Engineer: The target is the hybrid sensory histidine kinase TorS from Escherichia coli, possibly just one domain of it, and the binder is a nanobody.

Target sequence: MAGIIYTTCLPLLDEIDIARASQDSEKIKRAAHQLKSSCSSLGMRIASQLCAQLEQQPLSAPLPHEEITRSVAALEAWLHKKDLNAI

Starting nanobody: QVQLVESGGGVVQAGGSLRLSCAASGSTSNIRVMAWYRQAPGNVRRLVAAISRSGDRTNYEDSVRGRFTISRDNAENTVSLQMNSLKPEDTAIYYCNVFILINGILLQLESWGQGTQVTVSS

Computed backbone of the complex, before any changes:
């Protein structure tokens, strides 16, 4: 799970940032499409919905960065709690 | 509010090098992209290079690719532009700017610094 976040989700967010700064709507669409699929695979439903909106309106839709950060933090807290309970 | 201060410009001979620096201050925690622009006399300001927060993604104007290198230091909130193999066509006022994320919206800062003059003589 952490590997997908670091190898796929975070680089795609950086790509979206650069593409938005360059107003490259096609790069945003492609990155958002990939990020939508990754978020769905991780069970991050709200983040996936934001990526779908971004794919359809690449220059105007809200970016998914905060929702992805929130979802990752929640998952990490849950995993930490399981580790404590396993002792 | 973010304030931007460019430095490092000057006069150099063609083939020379300069390193520009830009310090960002104020509310810097939401900065996602840092970028350099330039404006030659009689022309619009154009993007030269941009760098993502992690530094792993960059974009360069075609005419500077391979000669200029953008880098950033997030601890100091600075972006730098190493300019090698300078040409007279690189003569311009260079400006930095930033893109900040507010409530899911990535916005370029509307204000600009004074810029730093780069003059390349033949």
């Amino acid at each position: 799970m952490a590997g997908i976040i670091y190898t796929t989700c975070l680089p795609l967010l950086d790509e979206i940032d650069i593409a938005r700064a360059s107003q490259d709507s096609e790069k945003i669409k492609r990155a958002a499409h990939q990020l939508k699929s990754s978020c769905s695979s991780l069970g991050m439903r709200i983040a996936s919905q934001l990526c779908a909106q971004l794919e359809q309106q690449p220059l105007s839709a809200p970016l998914p960065h905060e929702e992805i950060t929130r979802s990752v933090a929640a998952l990490e807290a849950w995993l930490h709690k399981k580790d404590l309970n396993a002792i | 509010q973010v304030q931007l201060v460019e430095s490092g410009g000057g006069v150099v001979q063609a083939g020379g090098s300069l390193r520009l620096s830009c310090a960002a201050s104020g509310s810097t925690s939401n900065i996602r992209v840092m970028a350099w622009y330039r404006q030659a006399p009689g022309n619009v300001r154009r993007l030269v290079a941009a760098i993502s927060r992690s530094g792993d993604r960059t974009n360069y104007e075609d005419s500077v690719r391979g000669r200029f290198t953008i880098s950033r230091d997030n601890a100091e909130n600075t972006v730098s532009l190493q300019m090698n193999s300078l040409k007279p066509e690189d003569t311009a006022i260079y400006y930095c700017n930033v893109f900040i994320l507010i409530n899911g919206i990535l916005l370029q800062l509307e204000s600009w610094g004074q810029g730093t003059q780069v003059t390349v003589s033949s």

How does the starting design sit?

Analyst: All structures and outcomes here come from computation, and none has been confirmed by experiment. Numbering runs sequentially along each chain, with no antibody scheme.

The nanobody's CDR1 and CDR2 lie against a target helix carrying D14, D17, I18, A21 and S22. In CDR1, R32 forms salt bridges with D14 and D17, while V33 rests on D17 and A21. In CDR2, S52 sits against D14 and I18, S54 hydrogen-bonds to D14, R57 leans on D14, and N59 touches I18 and hydrogen-bonds to S22.

CDR3 extends toward a neighbouring target loop. Its F99 covers A21, L101 meets L63 and H65, G104 makes a backbone-to-backbone hydrogen bond with L63, and L106 lies across D17, R20 and L63.

Engineer: Take that as the template, the best design so far, with every change made on the nanobody. What does S54N do?

Analyst: It is predicted to destabilize the complex. Asparagine keeps the hydrogen bond to the target's D14 and adds some packing there, but the binder's L106 loses touch with L63. These contacts give no clear reason for the decline. Serine stays.

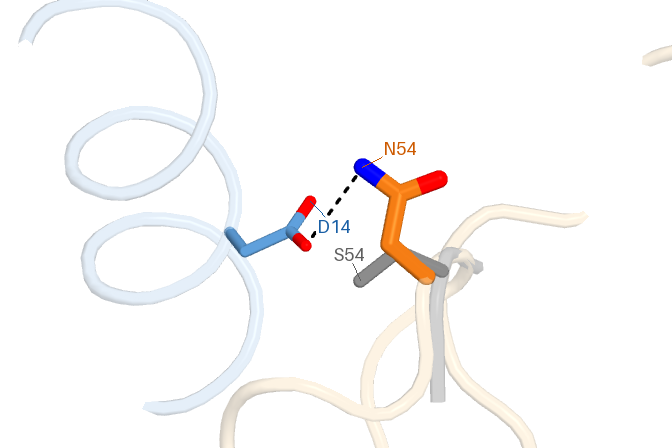
S54N beside the target's D14, with the old side chain gray, the new one orange and target residues blue. These views use one predicted model apiece and draw its polar contacts as dashes; a bond that most other predictions lack is treated as absent in the text.

Engineer: And S52Q, in the same loop?

Analyst: That is predicted to be severely damaging, and the mutant has no reliable binding pose. Serine fits against the target's D14 and I18, where there is probably too little room for glutamine.

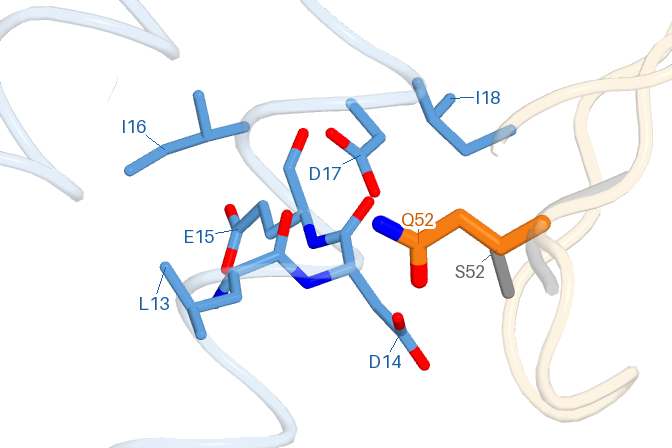
S52Q laid onto the template's pose, with target residues L13 through I18.

Engineer: What about S52N, R57K and I105P together?

Analyst: This mutant is expected to be a far weaker binder, and its placement is uncertain. In the template, S52 and R57 both meet the target's D14, while I105 only grazes P62. Crowding at 52 or a proline constraining CDR3 could be responsible, but the effects can't be separated.

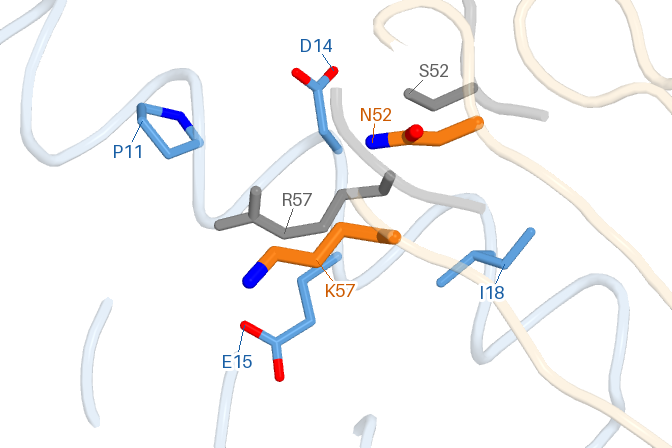
R57K and S52N near the target's D14, E15 and I18.

Engineer: How does V33P with S52R and S54G fare?

Analyst: It is far inferior by the score, with no dependable pose. All three positions face the target helix. Glycine lacks the hydroxyl that S54 offers D14, arginine is much bulkier than S52, and proline restricts the backbone at 33. Any of these might contribute.

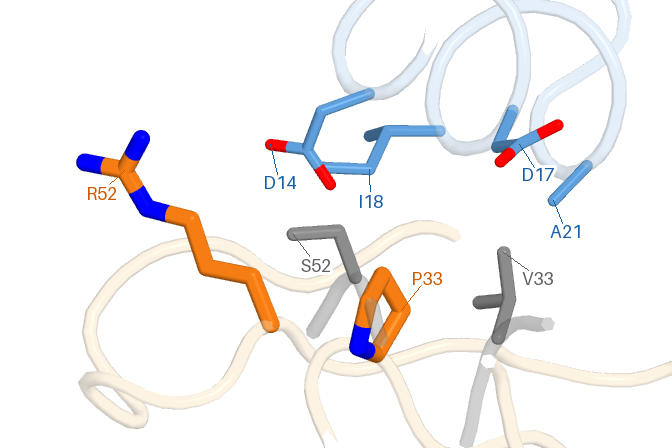
V33P and S52R facing the target's D14, D17, I18 and A21.

Engineer: What happens with R57I?

Analyst: The change is predicted to stabilize the complex, so this mutant becomes the template. Arginine lies against the target's D14 without forming a salt bridge, whereas isoleucine touches D14, E15 and I18. Despite the nearby acids, this spot seems to suit a branched hydrophobe that covers I18 and the carbon stems of D14 and E15. The gain comes even though the binder's L106 slips off L63.

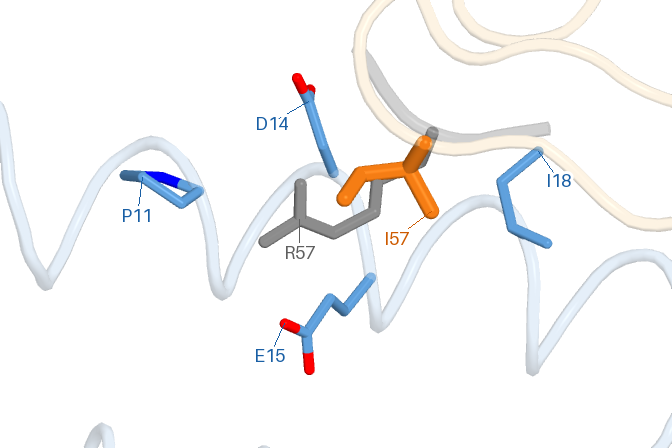
R57I near the target's P11, D14, E15 and I18.

Engineer: Over in CDR3, what about I105Q?

Analyst: It is predicted to be advantageous and joins R57I in the template. Isoleucine has no lasting contact here, while glutamine hydrogen-bonds to the target's R20 and to the backbone of S60. Its amide can both accept and donate hydrogen bonds, which probably lets it link the helix and the loop.

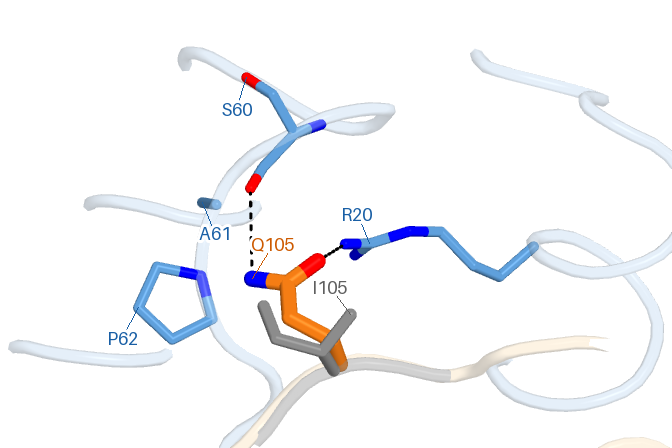
I105Q with the target's R20, S60, A61 and P62.

Engineer: Suppose A50S, I57L and Q105K come together.

Analyst: A weaker binder is expected. Lysine at 105 makes neither of glutamine's hydrogen bonds, and its positive charge is a poor match for the target's R20. Leucine at 57 keeps D14 and E15 but misses I18, while position 50 only brushes I18 either way. The binder's N59 also loses its bond to S22, and L101 its contact with L63. No single change can take the blame, and the template stands.

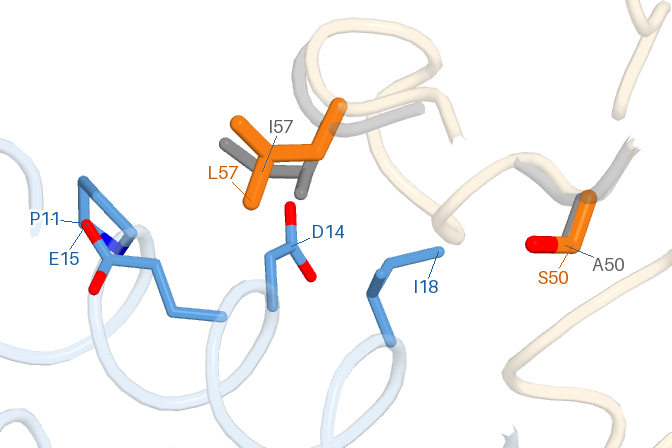
I57L and A50S near the target's D14, E15 and I18.

Engineer: What does V33P do alone?

Analyst: It is predicted to destabilize the complex greatly. In this template valine touches the target's D17 and I18, while proline touches D17 and A21. Farther away, the binder's G104 gains a backbone hydrogen bond to E66, but Q105 loses its bonds to R20 and S60. Proline may shift how the whole nanobody settles, so valine is kept.

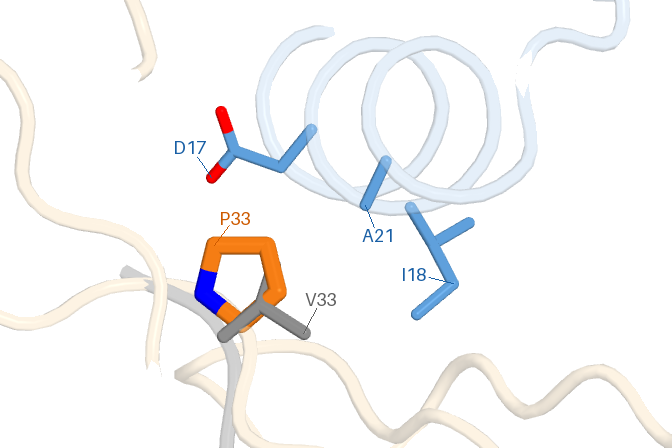
V33P against the target's D17, I18 and A21.

Engineer: And I100R, G104R and L109N, all in CDR3?

Analyst: This mutant is superior by the score, and the template takes all three changes. R104 keeps the backbone bond to the target's L63, and its side chain adds packing on P62 and a salt bridge to E67. Positions 100 and 109 have no persistent target contact before or after. That makes 104 the most visible explanation, though this mutant doesn't isolate it.

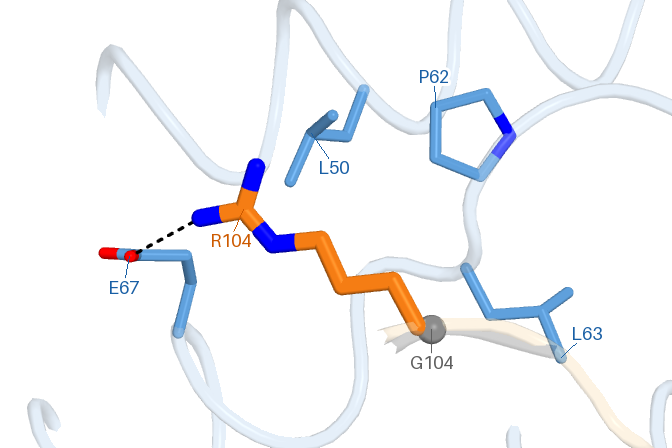
G104R with the target's L50, P62, L63 and E67.

Engineer: What comes of R32I, S54R and F99L?

Analyst: The combination is predicted to be highly damaging and yields no trustworthy pose. Isoleucine cannot make R32's salt bridges to the target's D14 and D17. Arginine replaces the small serine bonded to D14, and leucine replaces the ring over A21. The individual costs are unknown, but positive charge at 54 does not rescue this mutant.

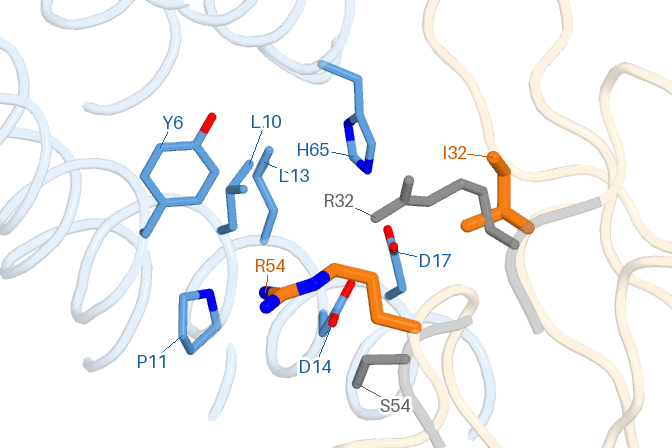
R32I and S54R around the target's L13, D14 and D17.

Engineer: How about R32L, I51P and I57L?

Analyst: That mutant is inferior by the score. L32 still rests on the target's D17, but the salt bridges are gone, and L57 again fails to reach I18. Position 51 hardly meets I18 as either residue, and the binder's L106 picks up A21. The lost charge pairing and packing plausibly matter, although proline could also strain CDR2.

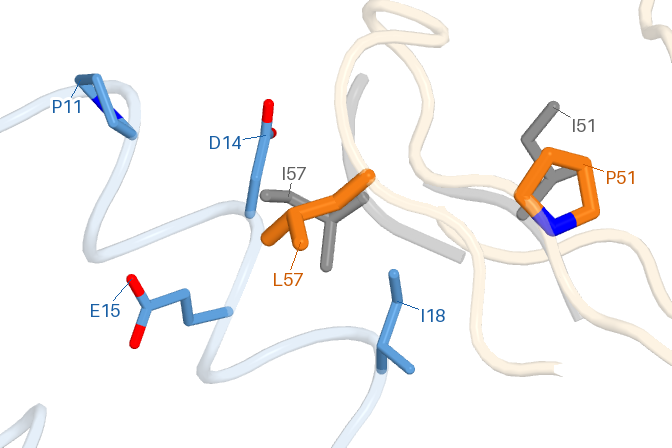
I57L and I51P near the target's D14, E15 and I18.

Engineer: What is the result of S52T, Q105G and L106S?

Analyst: Binding is expected to be much weaker, and the mutant cannot be placed with confidence. Glycine removes the amide that bonds to the target's R20 and S60, and serine takes away most of the side chain covering D17 and R20. Threonine adds a methyl group beside D14 and I18. Each could hurt, in proportions that remain unclear.

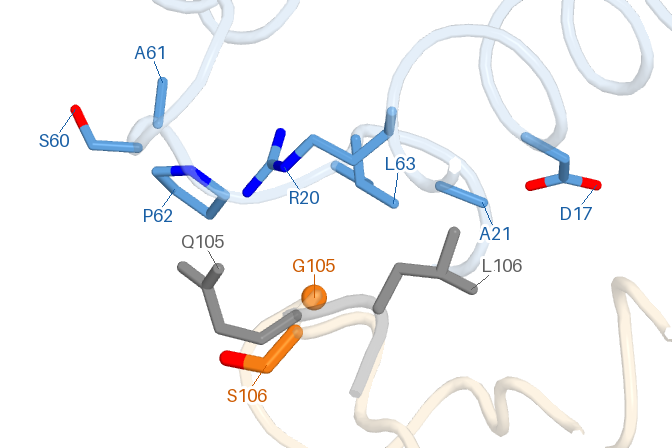
Q105G and L106S near the target's D17, R20 and S60 through L63.

Engineer: Does A50T make a difference?

Analyst: It is predicted to be tolerated, with essentially no effect. Both residues only skim the target's I18. The binder's N59 loses its hydrogen bond to S22, which suggests that bond is dispensable. With no gain, alanine remains.

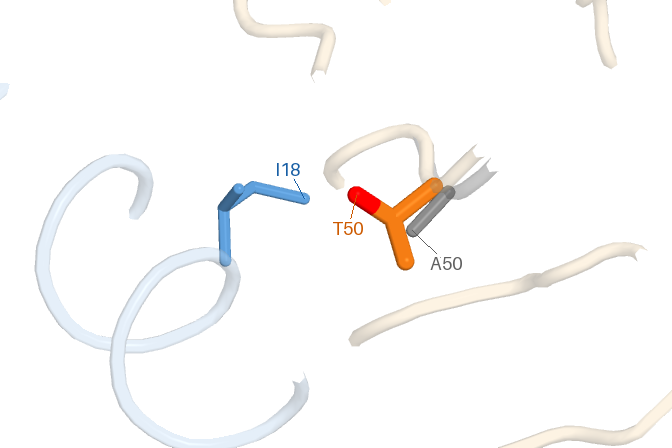
A50T beside the target's I18.

Engineer: And R53K?

Analyst: The mutant is about level with the template by the score. Lysine preserves the charge, and neither side chain does more than graze the target's D14, so there seems little to gain or lose. The template keeps arginine.

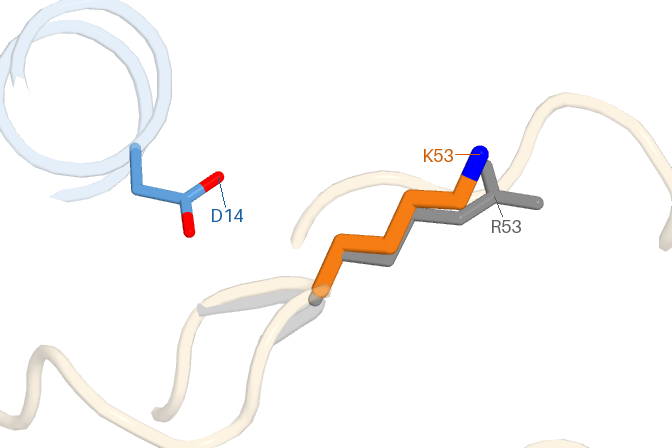
R53K beside the target's D14.

Engineer: What about R32K, V33A and S52G?

Analyst: Together they are predicted to destabilize the complex sharply. K32 touches the target's D17 but forms neither salt bridge, despite its charge. A33 keeps D17 and gives up I18 and A21, which valine covers in this template, and G52 scarcely reaches D14 and I18. The binder's S54 gains a backbone hydrogen bond to D14, but the N59 bond to S22 and the R104 salt bridge to E67 disappear. The smaller side chains probably leave the helix poorly gripped.

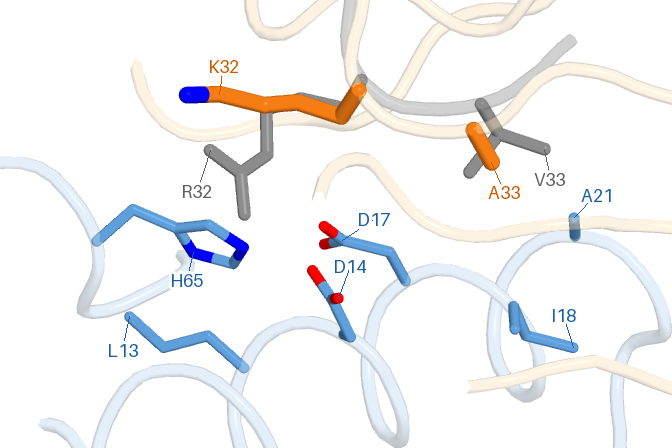
R32K and V33A facing the target's D14, D17, I18 and A21.

Engineer: And R32K with V33L and F99Y?

Analyst: This is predicted to be very damaging, with no credible pose. The changes look conservative, but lysine lacks arginine's broad, forked end for engaging the target's D14 and D17. Leucine and tyrosine also add bulk near A21. Either problem could contribute.

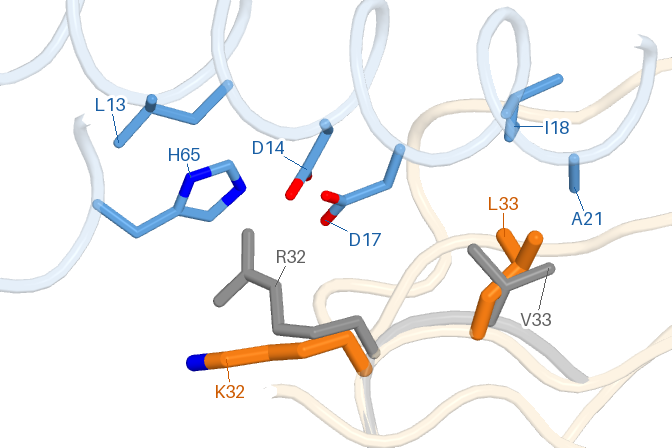
V33L and R32K near the target's D14, D17, I18 and A21.

Engineer: What does S52I do by itself?

Analyst: It is expected to give a much weaker binder, whose position on the target is unresolved. A hydrophobe might seem to suit the target's I18, but isoleucine fares as badly here as polar glutamine. That suggests limited space against D14 and I18, whatever the polarity.

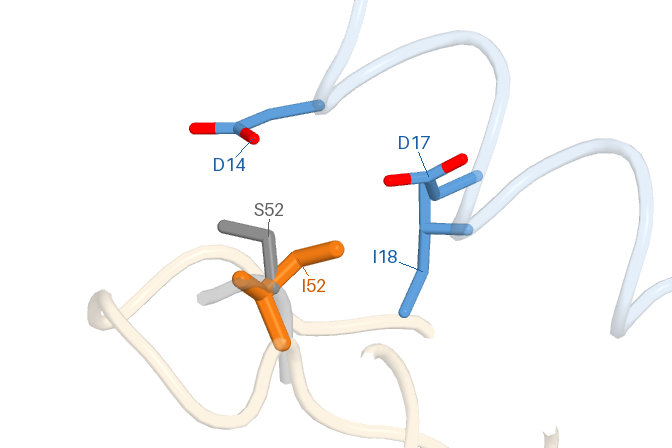
S52I with the target's D14, D17 and I18.

Engineer: How does R104M compare?

Analyst: It is predicted to be neutral, so arginine stays. Methionine loses the salt bridge to the target's E67, retains the P62 packing and the L63 backbone bond, and adds contact with L50. Charge therefore appears optional here, perhaps because hydrophobic packing makes up for it.

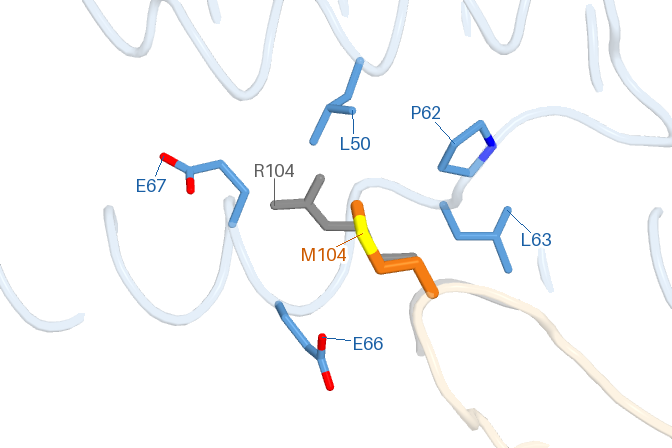
R104M with the target's L50, P62, L63 and E67.

Engineer: Which design is best overall?

Analyst: The template carrying R57I, I100R, G104R, Q105 from the I105Q change, and L109N. It is far superior to the start by the score, and its interface is predicted with confidence.

Final nanobody: QVQLVESGGGVVQAGGSLRLSCAASGSTSNIRVMAWYRQAPGNVRRLVAAISRSGDITNYEDSVRGRFTISRDNAENTVSLQMNSLKPEDTAIYYCNVFRLINRQLLQNESWGQGTQVTVSS

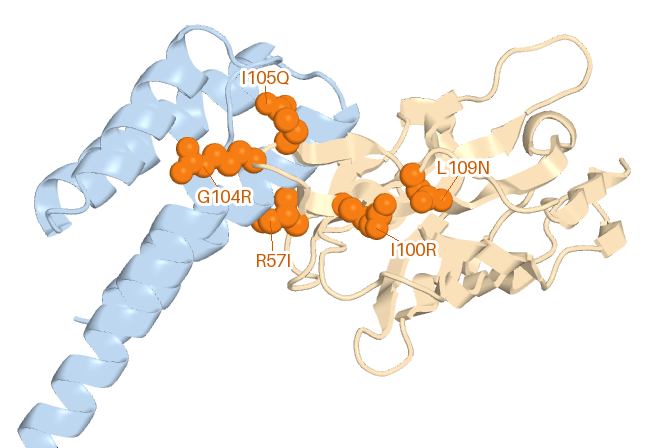
The whole final complex, with the target pale blue, the binder pale orange and side chains that differ from the start as orange spheres.

Engineer: So what does this target want from a binder?

Analyst: The predictions favor a close fit along the target helix from D14 to A21. On the binder, that means arginine at 32 for D14 and D17, valine at 33, and serines at 52 and 54. The case for R32 rests on its contacts and on mutants with several changes. At 57 they favor isoleucine, which reaches I18 where leucine does not.

In CDR3 they favor glutamine at 105, linking the target's R20 and S60, and a long side chain at 104 lying on P62, with arginine and methionine doing about equally well. F99, L101 and L106 supply hydrophobic packing, though none is changed alone. Peripheral positions 50 and 53 accept the conservative changes tried.

The predictions argue against extra bulk at 52, proline at 33 and asparagine at 54, and against combinations that strip away R32's salt bridges or Q105's hydrogen bonds.